Minibinder designs against a Thiotrichales D-alanyl-D-alanine carboxypeptidase

The target is D-alanyl-D-alanine carboxypeptidase from Thiotrichales.

Target sequence: MVKRPIYREASAQELVNAGKDFFDRDLYLEKQTHQAWLKLKEQASKDEVNLHIVSGFRSYDYQQNIINRKLANGQSIEQIFKVNALVGESEHHTGCAIDFTTGDEQEVLTENFENTQAFKWLTGNAYKFGFVMSFPRDNIYGFIYEPWHWCFKK

Starting binder sequence: RRRRELRIEVRLGGGSRVIDVEVDLKELEDQPDRALTFVFSVRRDDREYHILIDIYALKNGRYLVIVTVFSKKSVKRTAFTVN

Predicted structure:
């Protein structure tokens, strides 16, 4: 199994406020990623695909709080590793990763996202805007399959 | 009303188990990620399952529940809402 990369945390100067995410939390994205997202969303809307963001930028402190809560609730490090990145090991730290949803709550952060028209559209179109799916089935990093997780690459 | 009991049915192989969790709604909404996490271990048919239950607040006063079930061979996640 390949060691998981360590991602640099984007500075405040690299980020822009992108509004609210699906859970009504403040959403930040890296500047070029934000512009790419706006273009992708506009084209998806023209193709009658509605996309929303579940998660964007995550600071190191934010990720540590999530992990600490799960440890305090009794989850082992091994179990956390299967569904969460450790601090520094999340592409979301760069501000370039986006977790997508259609707004249908049954697919949010689950494999059911792959059965949506949004996923079909992303598979055929996201690369045109610089987005790639980071964690396909049996990815070399050992993360679970994440059809919702896409990352902007320059 | 700050506390709510949720009854969550979880599929474990060929069967199911009901798990009750008590949610402090103020605590949930005060979290940085607006979520609470509960962890359970359940034995069924000589197998041990580990169950993670994440509960998120939604805008409309509903809650999204995401259940992750760990078994020796797989991780399965399901999502649903509750009022």
């Amino acid at each position: 199994m390949v060691k998981r990369p360590i991602y640099r945390e984007a500075s405040a100067q690299e980020l822009v406020n992108a509004g609210k995410d699906f859970f009504d939390r403040d959403l930040y994205l890296e500047k070029q990623t934000h512009q790419a997202w706006l273009k992708l969303k506009e084209q998806a809307s023209k193709d009658e695909v509605n996309l929303h963001i579940v998660s964007g930028f995550r600071s190191y402190d934010y990720q540590q709080n999530i992990i600490n809560r799960k440890l305090a609730n009794g989850q082992s490090i091994e179990q956390i590793f299967k569904v969460n990145a450790l601090v520094g090991e999340s592409e979301h730290h760069t501000g370039c990763a986006i977790d997508f949803t259609t707004g249908d709550e049954q697919e949010v952060l689950t494999e059911n996202f792959e059965n949506t028209q949004a996923f079909k559209w992303l598979t055929g179109n996201a690369y045109k805007f610089g987005f790639v799916m980071s964690f396909p089935r049996d990815n070399i990093y050992g993360f679970i399959y994440e059809p919702w997780h896409w990352c902007f690459k320059k | 009303r700050r506390r709510r009991e949720l009854r969550i049915e979880v599929r474990l192989g060929g069967g199911s188990r009901v798990i009750d969790v008590e949610v402090d709604l103020k605590e949930l909404e005060d979290q940085p990620d607006r979520a609470l996490t509960f962890v359970f271990s359940v034995r069924r048919d000589d197998r041990e399952y580990h169950i993670l239950i994440d509960i998120y607040a939604l805008k409309n006063g509903r809650y999204l529940v995401i259940v992750t079930v760990f078994s020796k061979k797989s991780v399965k996640r399901t999502a649903f809402t509750v009022n």

All structures and binding effects here are computed, not measured.

The first design puts leucine in place of Arg77 and serine in place of Thr81, both on the binder's sixth strand. Predicted recognition of the target is far poorer. Originally, Arg77 hydrogen-bonds to the backbone of target Leu109, and Thr81 rests against target Glu105. Leucine cannot donate that bond and serine offers less surface, but the variant has no reliable modeled complex to apportion blame. The starting design remains the parent, and substitutions carry forward only where stated.

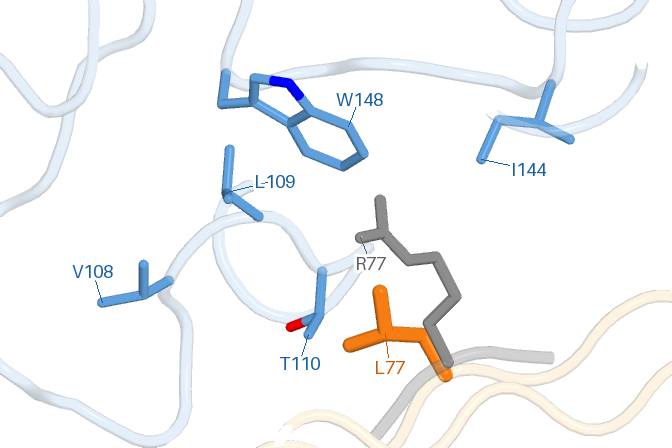
Leucine in place of Arg77, overlaid on the parent's pose near target Leu109 and Ile144, with the old side chain gray, the new one orange and target residues blue. Throughout, dashed lines are the polar contacts of just the one model drawn; a bond that most other predictions lack is treated as absent in the text.

The next design has tryptophan in place of binder Ala57 and asparagine in place of both Leu58 and Leu64. In silico, these should sharply lower affinity. The parent's leucines, on the fourth and fifth strands, cover target Phe23 and Glu105, with Leu64 also reaching Val108, while Ala57 only grazes Phe23. Polar amides probably suit this largely greasy patch poorly, though the bulky tryptophan may contribute. The variant cannot be placed with confidence.

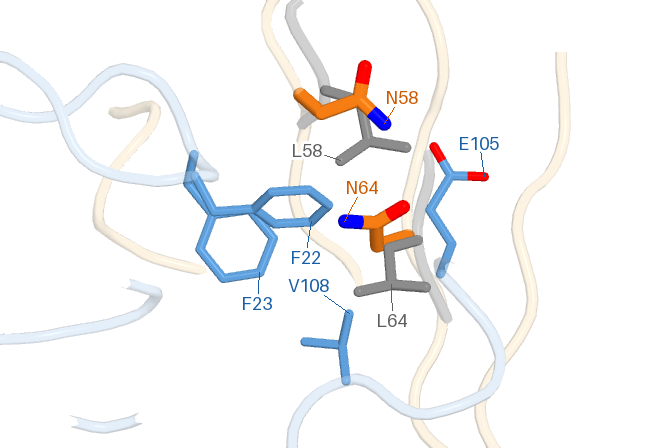
Asparagine in place of Leu58 and Leu64, overlaid on the parent's pose near target Phe23, Glu105 and Val108.

With glutamate in place of binder Gln31 and alanine in place of Phe70, the modeled complex suggests looser binding than the parent's. Glu31, in a loop, turns a glancing contact with target Arg69 into a salt bridge. Ala70, on the fifth strand, loses the ring's contacts with target Gln79, Lys82 and Val83, and binder Arg34 loses its salt bridge to target Asp24. The missing ring is a plausible cause, but neither substitution is tested alone.

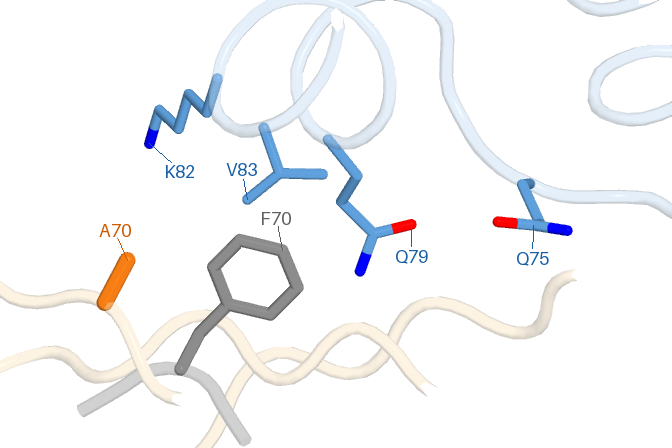
Alanine in place of Phe70, with target Gln79, Lys82 and Val83.

One would expect the design with only leucine in place of binder Arg77 to bind much more weakly than the parent. No dependable pose emerges. This substitution is thus enough for a large predicted loss, probably because a short hydrocarbon cannot replace arginine's hydrogen bond to the target's Leu109 backbone.

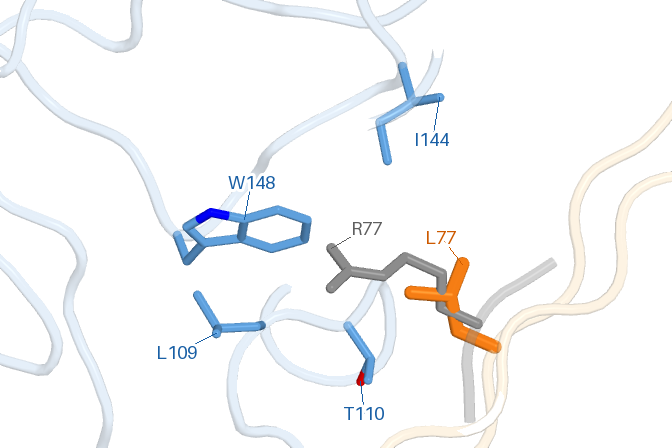
Leucine in place of Arg77, overlaid on the parent's pose near target Leu109, Ile144 and Trp148.

Leucine in place of binder Gln31 is computed to be strongly negative for binding. Leu31 lies more fully against target Arg69, and binder Arg77 gains contact with target Trp148. However, binder Arg34 loses target Asp24 and Arg25, and binder His50 loses its hydrogen bond to target Gln79. A hydrophobic residue here may unsettle the loop and shift the binder.

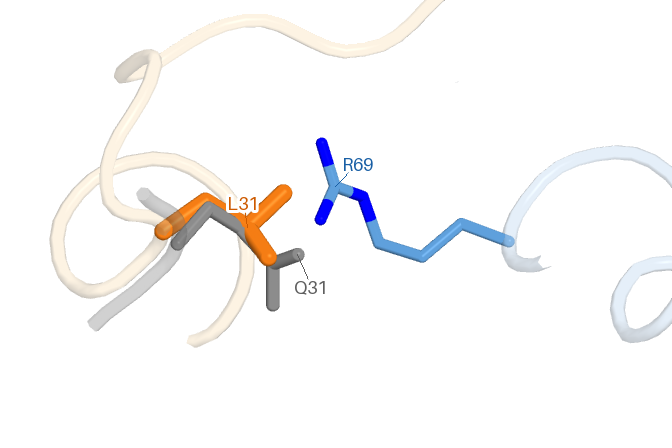
Leucine in place of Gln31, with target Arg69.

With glutamine in place of Leu36 and alanine in place of Val39, both on the binder's third strand, predicted recognition is poorer. Position 36 makes no lasting target contact either way. Val39 touches target Asn73, Gly74 and Gln75, whereas the smaller alanine reaches only Gln75. The cost could come from that lost surface or from an effect of Gln36 on the binder's fold.

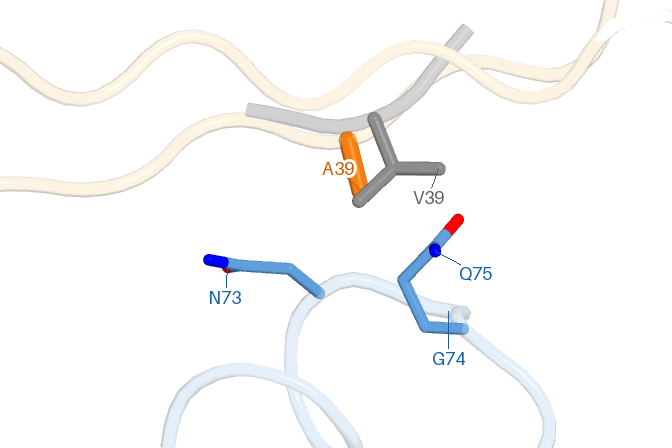
Alanine in place of Val39, with target Asn73, Gly74 and Gln75.

In silico, glutamine in place of binder Tyr56 and glutamate in place of Ala79 should greatly lower affinity. In the parent, Tyr56 on the fourth strand meets target Phe23, and Ala79 on the sixth sits against target Gln106. The design gives up an aromatic contact and brings a negative charge near target Glu105. Either could matter, and its pose is unresolved.

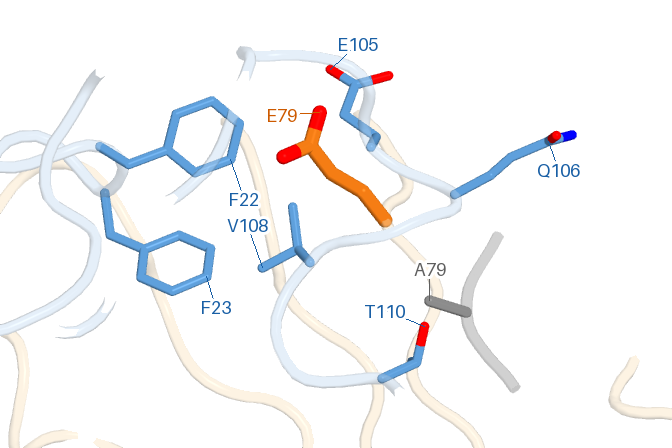
Glutamate in place of Ala79, overlaid on the parent's pose near target Glu105 and Gln106.

Modeling suggests that serine in place of Asp54, on the binder's fourth strand, greatly loosens binding. The parent's aspartate only brushes target Lys70, and the variant yields no trustworthy complex. So light a contact hardly explains the loss, although attraction between the opposite charges may matter.

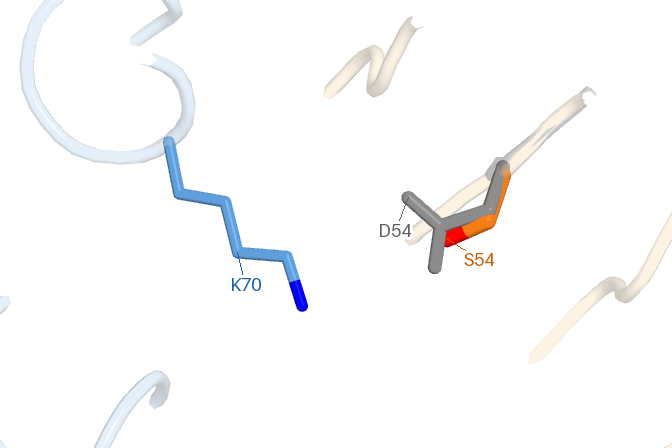
Serine in place of Asp54, overlaid on the parent's pose near target Lys70.

One would expect isoleucine in place of binder Thr81 to make binding much weaker. Threonine rests against target Glu105, while the variant finds no convincing pose. Isoleucine keeps the branching but adds bulk and lacks the hydroxyl, which may suit a charged neighbor poorly.

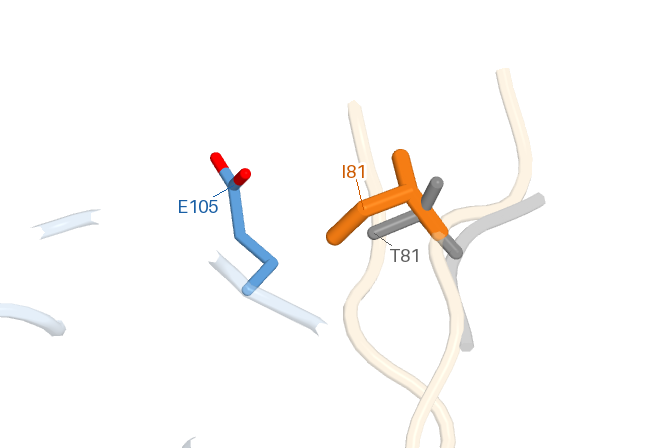
Isoleucine in place of Thr81, with target Glu105.

Another design combines methionine in place of binder Tyr56, valine in place of Leu58 and asparagine in place of Arg77. The computed outcome is strongly negative for binding. The first two alter side chains covering target Phe23, and asparagine, though polar, is probably too short to reach the target's Leu109 backbone. Without a credible pose, these effects cannot be separated.

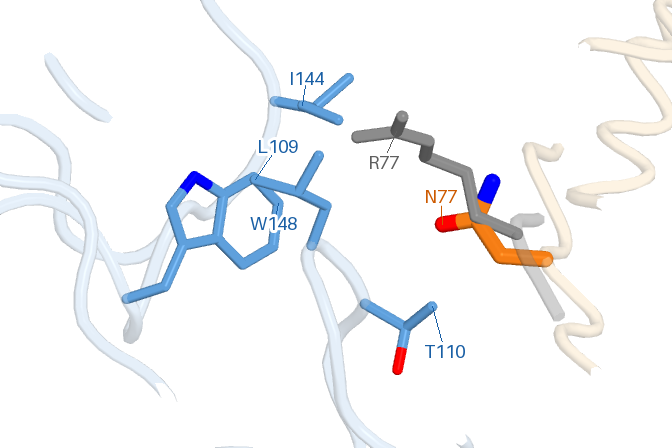
Asparagine in place of Arg77, overlaid on the parent's pose near target Leu109 and Ile144.

With tryptophan in place of binder Asp33 and glutamine in place of Thr37, predicted recognition is far poorer. In the parent, the loop residue Asp33 forms a salt bridge with target Arg69, touches Tyr62 and makes a backbone hydrogen bond with Arg25. Thr37, on the third strand, hydrogen-bonds to target Arg69 and, through backbone, Asn73. Losing the charge and enlarging both side chains may disrupt this polar network, though the variant's placement is uncertain.

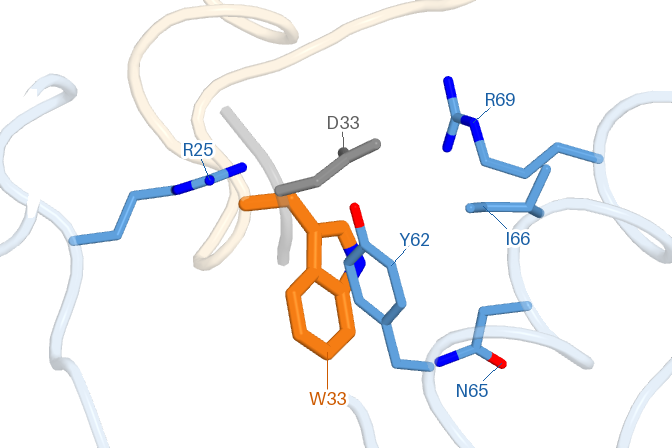
Tryptophan in place of Asp33, with target Arg25, Tyr62 and Arg69.

In silico, methionine in place of binder Phe38 and valine in place of Lys59 should lower affinity. Met38, on the third strand, gains a faint contact with target Asn73. Val59, on the fourth, still touches target Asp24 but offers it no positive charge. Binder Phe70 trades target Lys82 for Gln75, and the Arg34 salt bridge and His50 hydrogen bond to the target disappear. These scattered changes implicate neither substitution in particular.

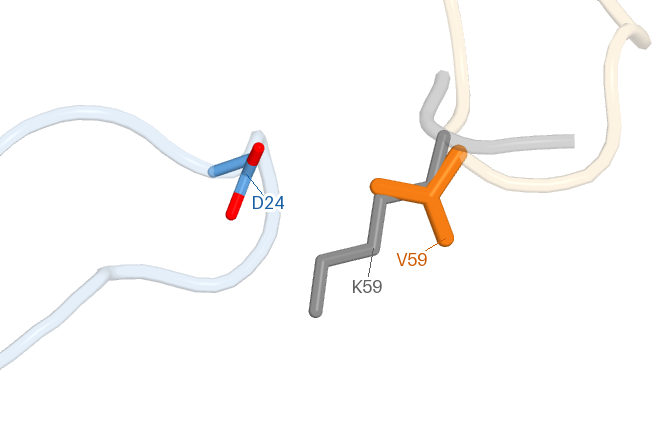
Valine in place of Lys59, with target Asp24.

Modeling suggests that phenylalanine in place of both binder Leu52 and Leu64 greatly loosens binding. Leu52, on the fourth strand, meets target Gln75, while Leu64 fits against target Phe23, Glu105 and Val108. Rigid rings may crowd either site, but there is no reliable complex to show which.

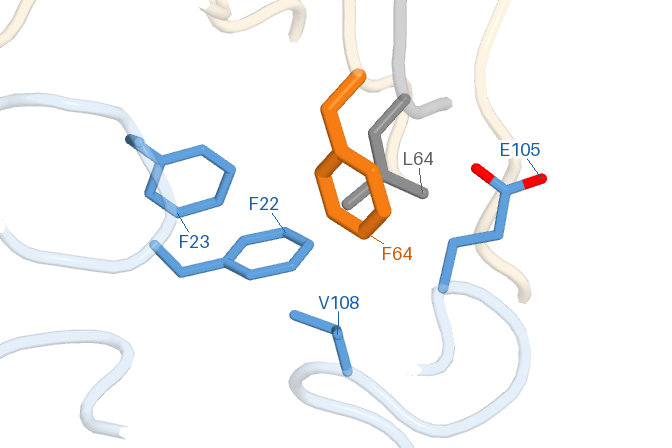
Phenylalanine in place of Leu64, with target Phe23, Glu105 and Val108.

One would expect the design with methionine in place of binder Leu52 and proline in place of Lys59 to bind more tightly than the parent. Flexible Met52 keeps target Gln75 and also reaches Lys70, while Pro59 gives up the contact with target Asp24. The gain could reflect an easier fit at position 52 or a stiffer backbone at 59. Both carry forward into the new parent.

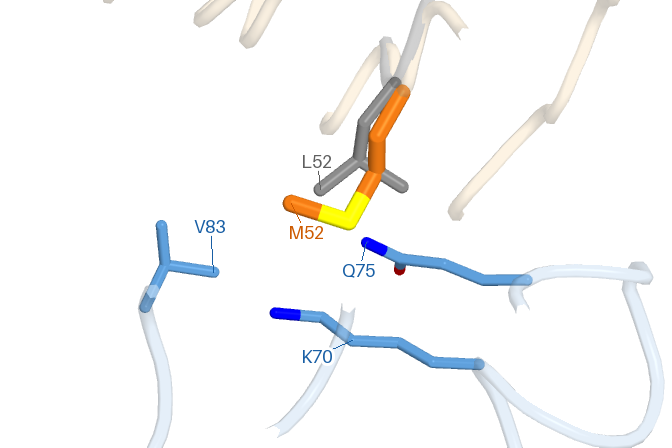
Methionine in place of Leu52, with target Lys70 and Gln75.

Against this parent, isoleucine in place of binder Gln31 is computed to be strongly negative for binding. The light contact with target Arg69 disappears. Binder Pro59 now touches target Asp24, but binder Arg34 loses its hydrogen bond to that residue's backbone. As with leucine, a hydrophobic residue at 31 seems to disturb Arg34 in the same loop.

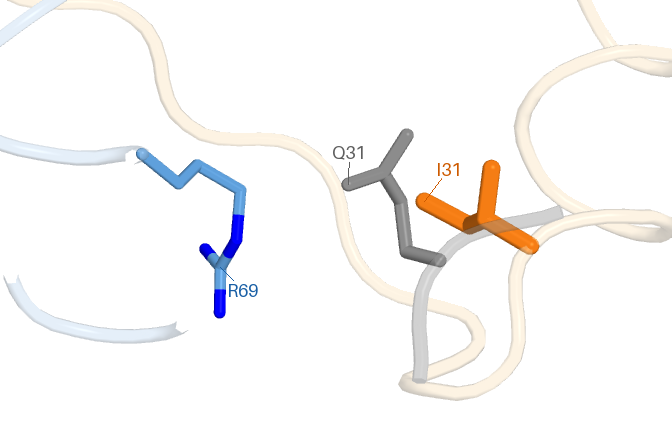
Isoleucine in place of Gln31, with target Arg69.

With tryptophan in place of binder Arg34, phenylalanine in place of Leu64 and methionine in place of Ala79, predicted recognition is far poorer. The parent's Arg34 hydrogen-bonds to the backbone of target Phe23 and Asp24, which tryptophan is unlikely to reproduce. The other substitutions add bulk against target Phe23 and Gln106. No pose is convincing, and any of the three could be responsible.

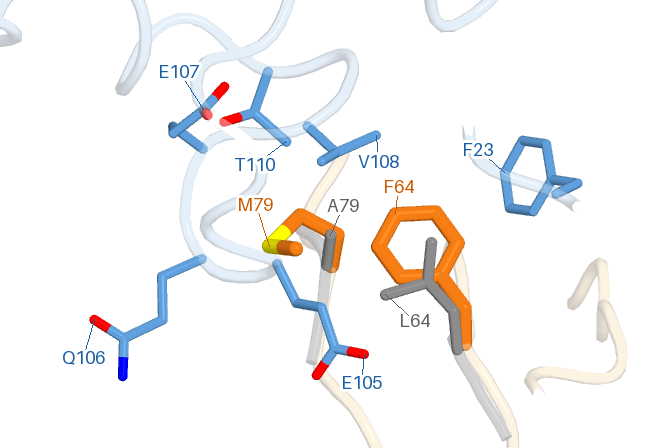
Methionine in place of Ala79 and phenylalanine in place of Leu64, with target Phe23, Glu105 and Gln106.

In silico, serine in place of binder Met52 should raise affinity. Serine keeps the contact with target Gln75 and loses Lys70, so methionine's extra reach appears dispensable. The contacts alone do not explain the gain, but a small hydroxyl side chain may sit more comfortably among these polar neighbors. This design becomes the parent.

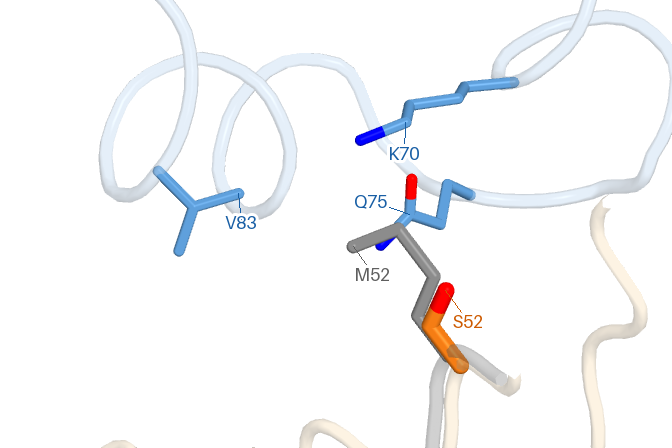
Serine in place of Met52, with target Lys70 and Gln75.

With lysine in place of binder Arg7, asparagine in place of Thr37 and alanine in place of Val39, the modeled complex suggests tighter binding. Position 7, on the first strand, stays clear of the target. Asn37 gives up threonine's hydrogen bond to target Arg69 but lies against Arg69 and Lys70, keeps the backbone bond with Asn73, and adds hydrogen bonds to Asn73 and Gln75. Ala39 retains only target Asn73, and binder Arg77 gains target Ile144. The amide's new bonds are a plausible source of the gain, though no substitution is isolated. All three are kept.

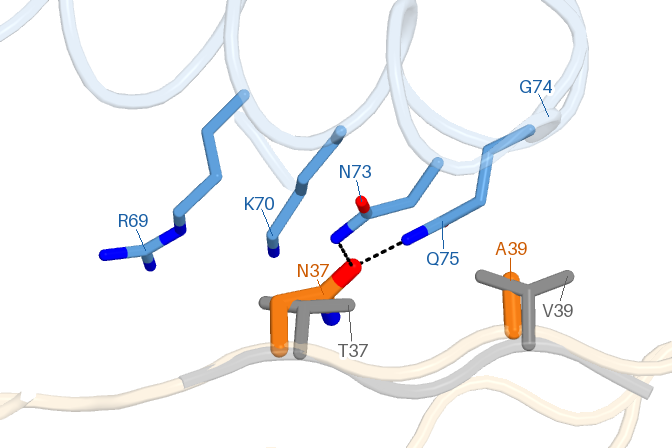
Asparagine in place of Thr37 and alanine in place of Val39, with target Arg69, Asn73 and Gln75.

This design is the best overall, with a confidently modeled interface and far better predicted binding than the start. It carries Lys7, Asn37, Ala39, Ser52 and Pro59.

Final binder sequence: RRRRELKIEVRLGGGSRVIDVEVDLKELEDQPDRALNFAFSVRRDDREYHISIDIYALPNGRYLVIVTVFSKKSVKRTAFTVN

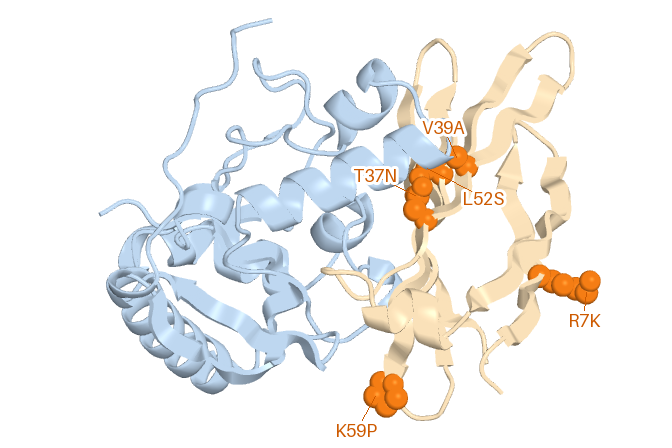
The final complex, with the target pale blue, the binder pale orange and side chains that differ from the start as orange spheres.

The predictions favor polar partners for the target's Arg69 to Gln75 stretch. In the final model, binder Asp33 pairs with target Arg69, binder Asp54 pairs with target Lys70, and binder Asn37 and Ser52 hydrogen-bond to target Gln75. They also favor keeping binder Arg34 and Arg77 as long donors to the target backbone at Asp24 and Leu109. Binder Tyr56, Leu58 and Leu64 give hydrophobic cover to target Phe23, and binder Phe70 covers target Val83, although these positions are changed only in combinations. Small residues at binder 79 and 81 fit beside target Gln106 and Glu105.

The clearest things to avoid, each predicted to be costly alone, are leucine or isoleucine at binder position 31, serine at 54, leucine at 77 and isoleucine at 81. With less certainty, the predictions also disfavor large rings at 33, 34, 52 and 64.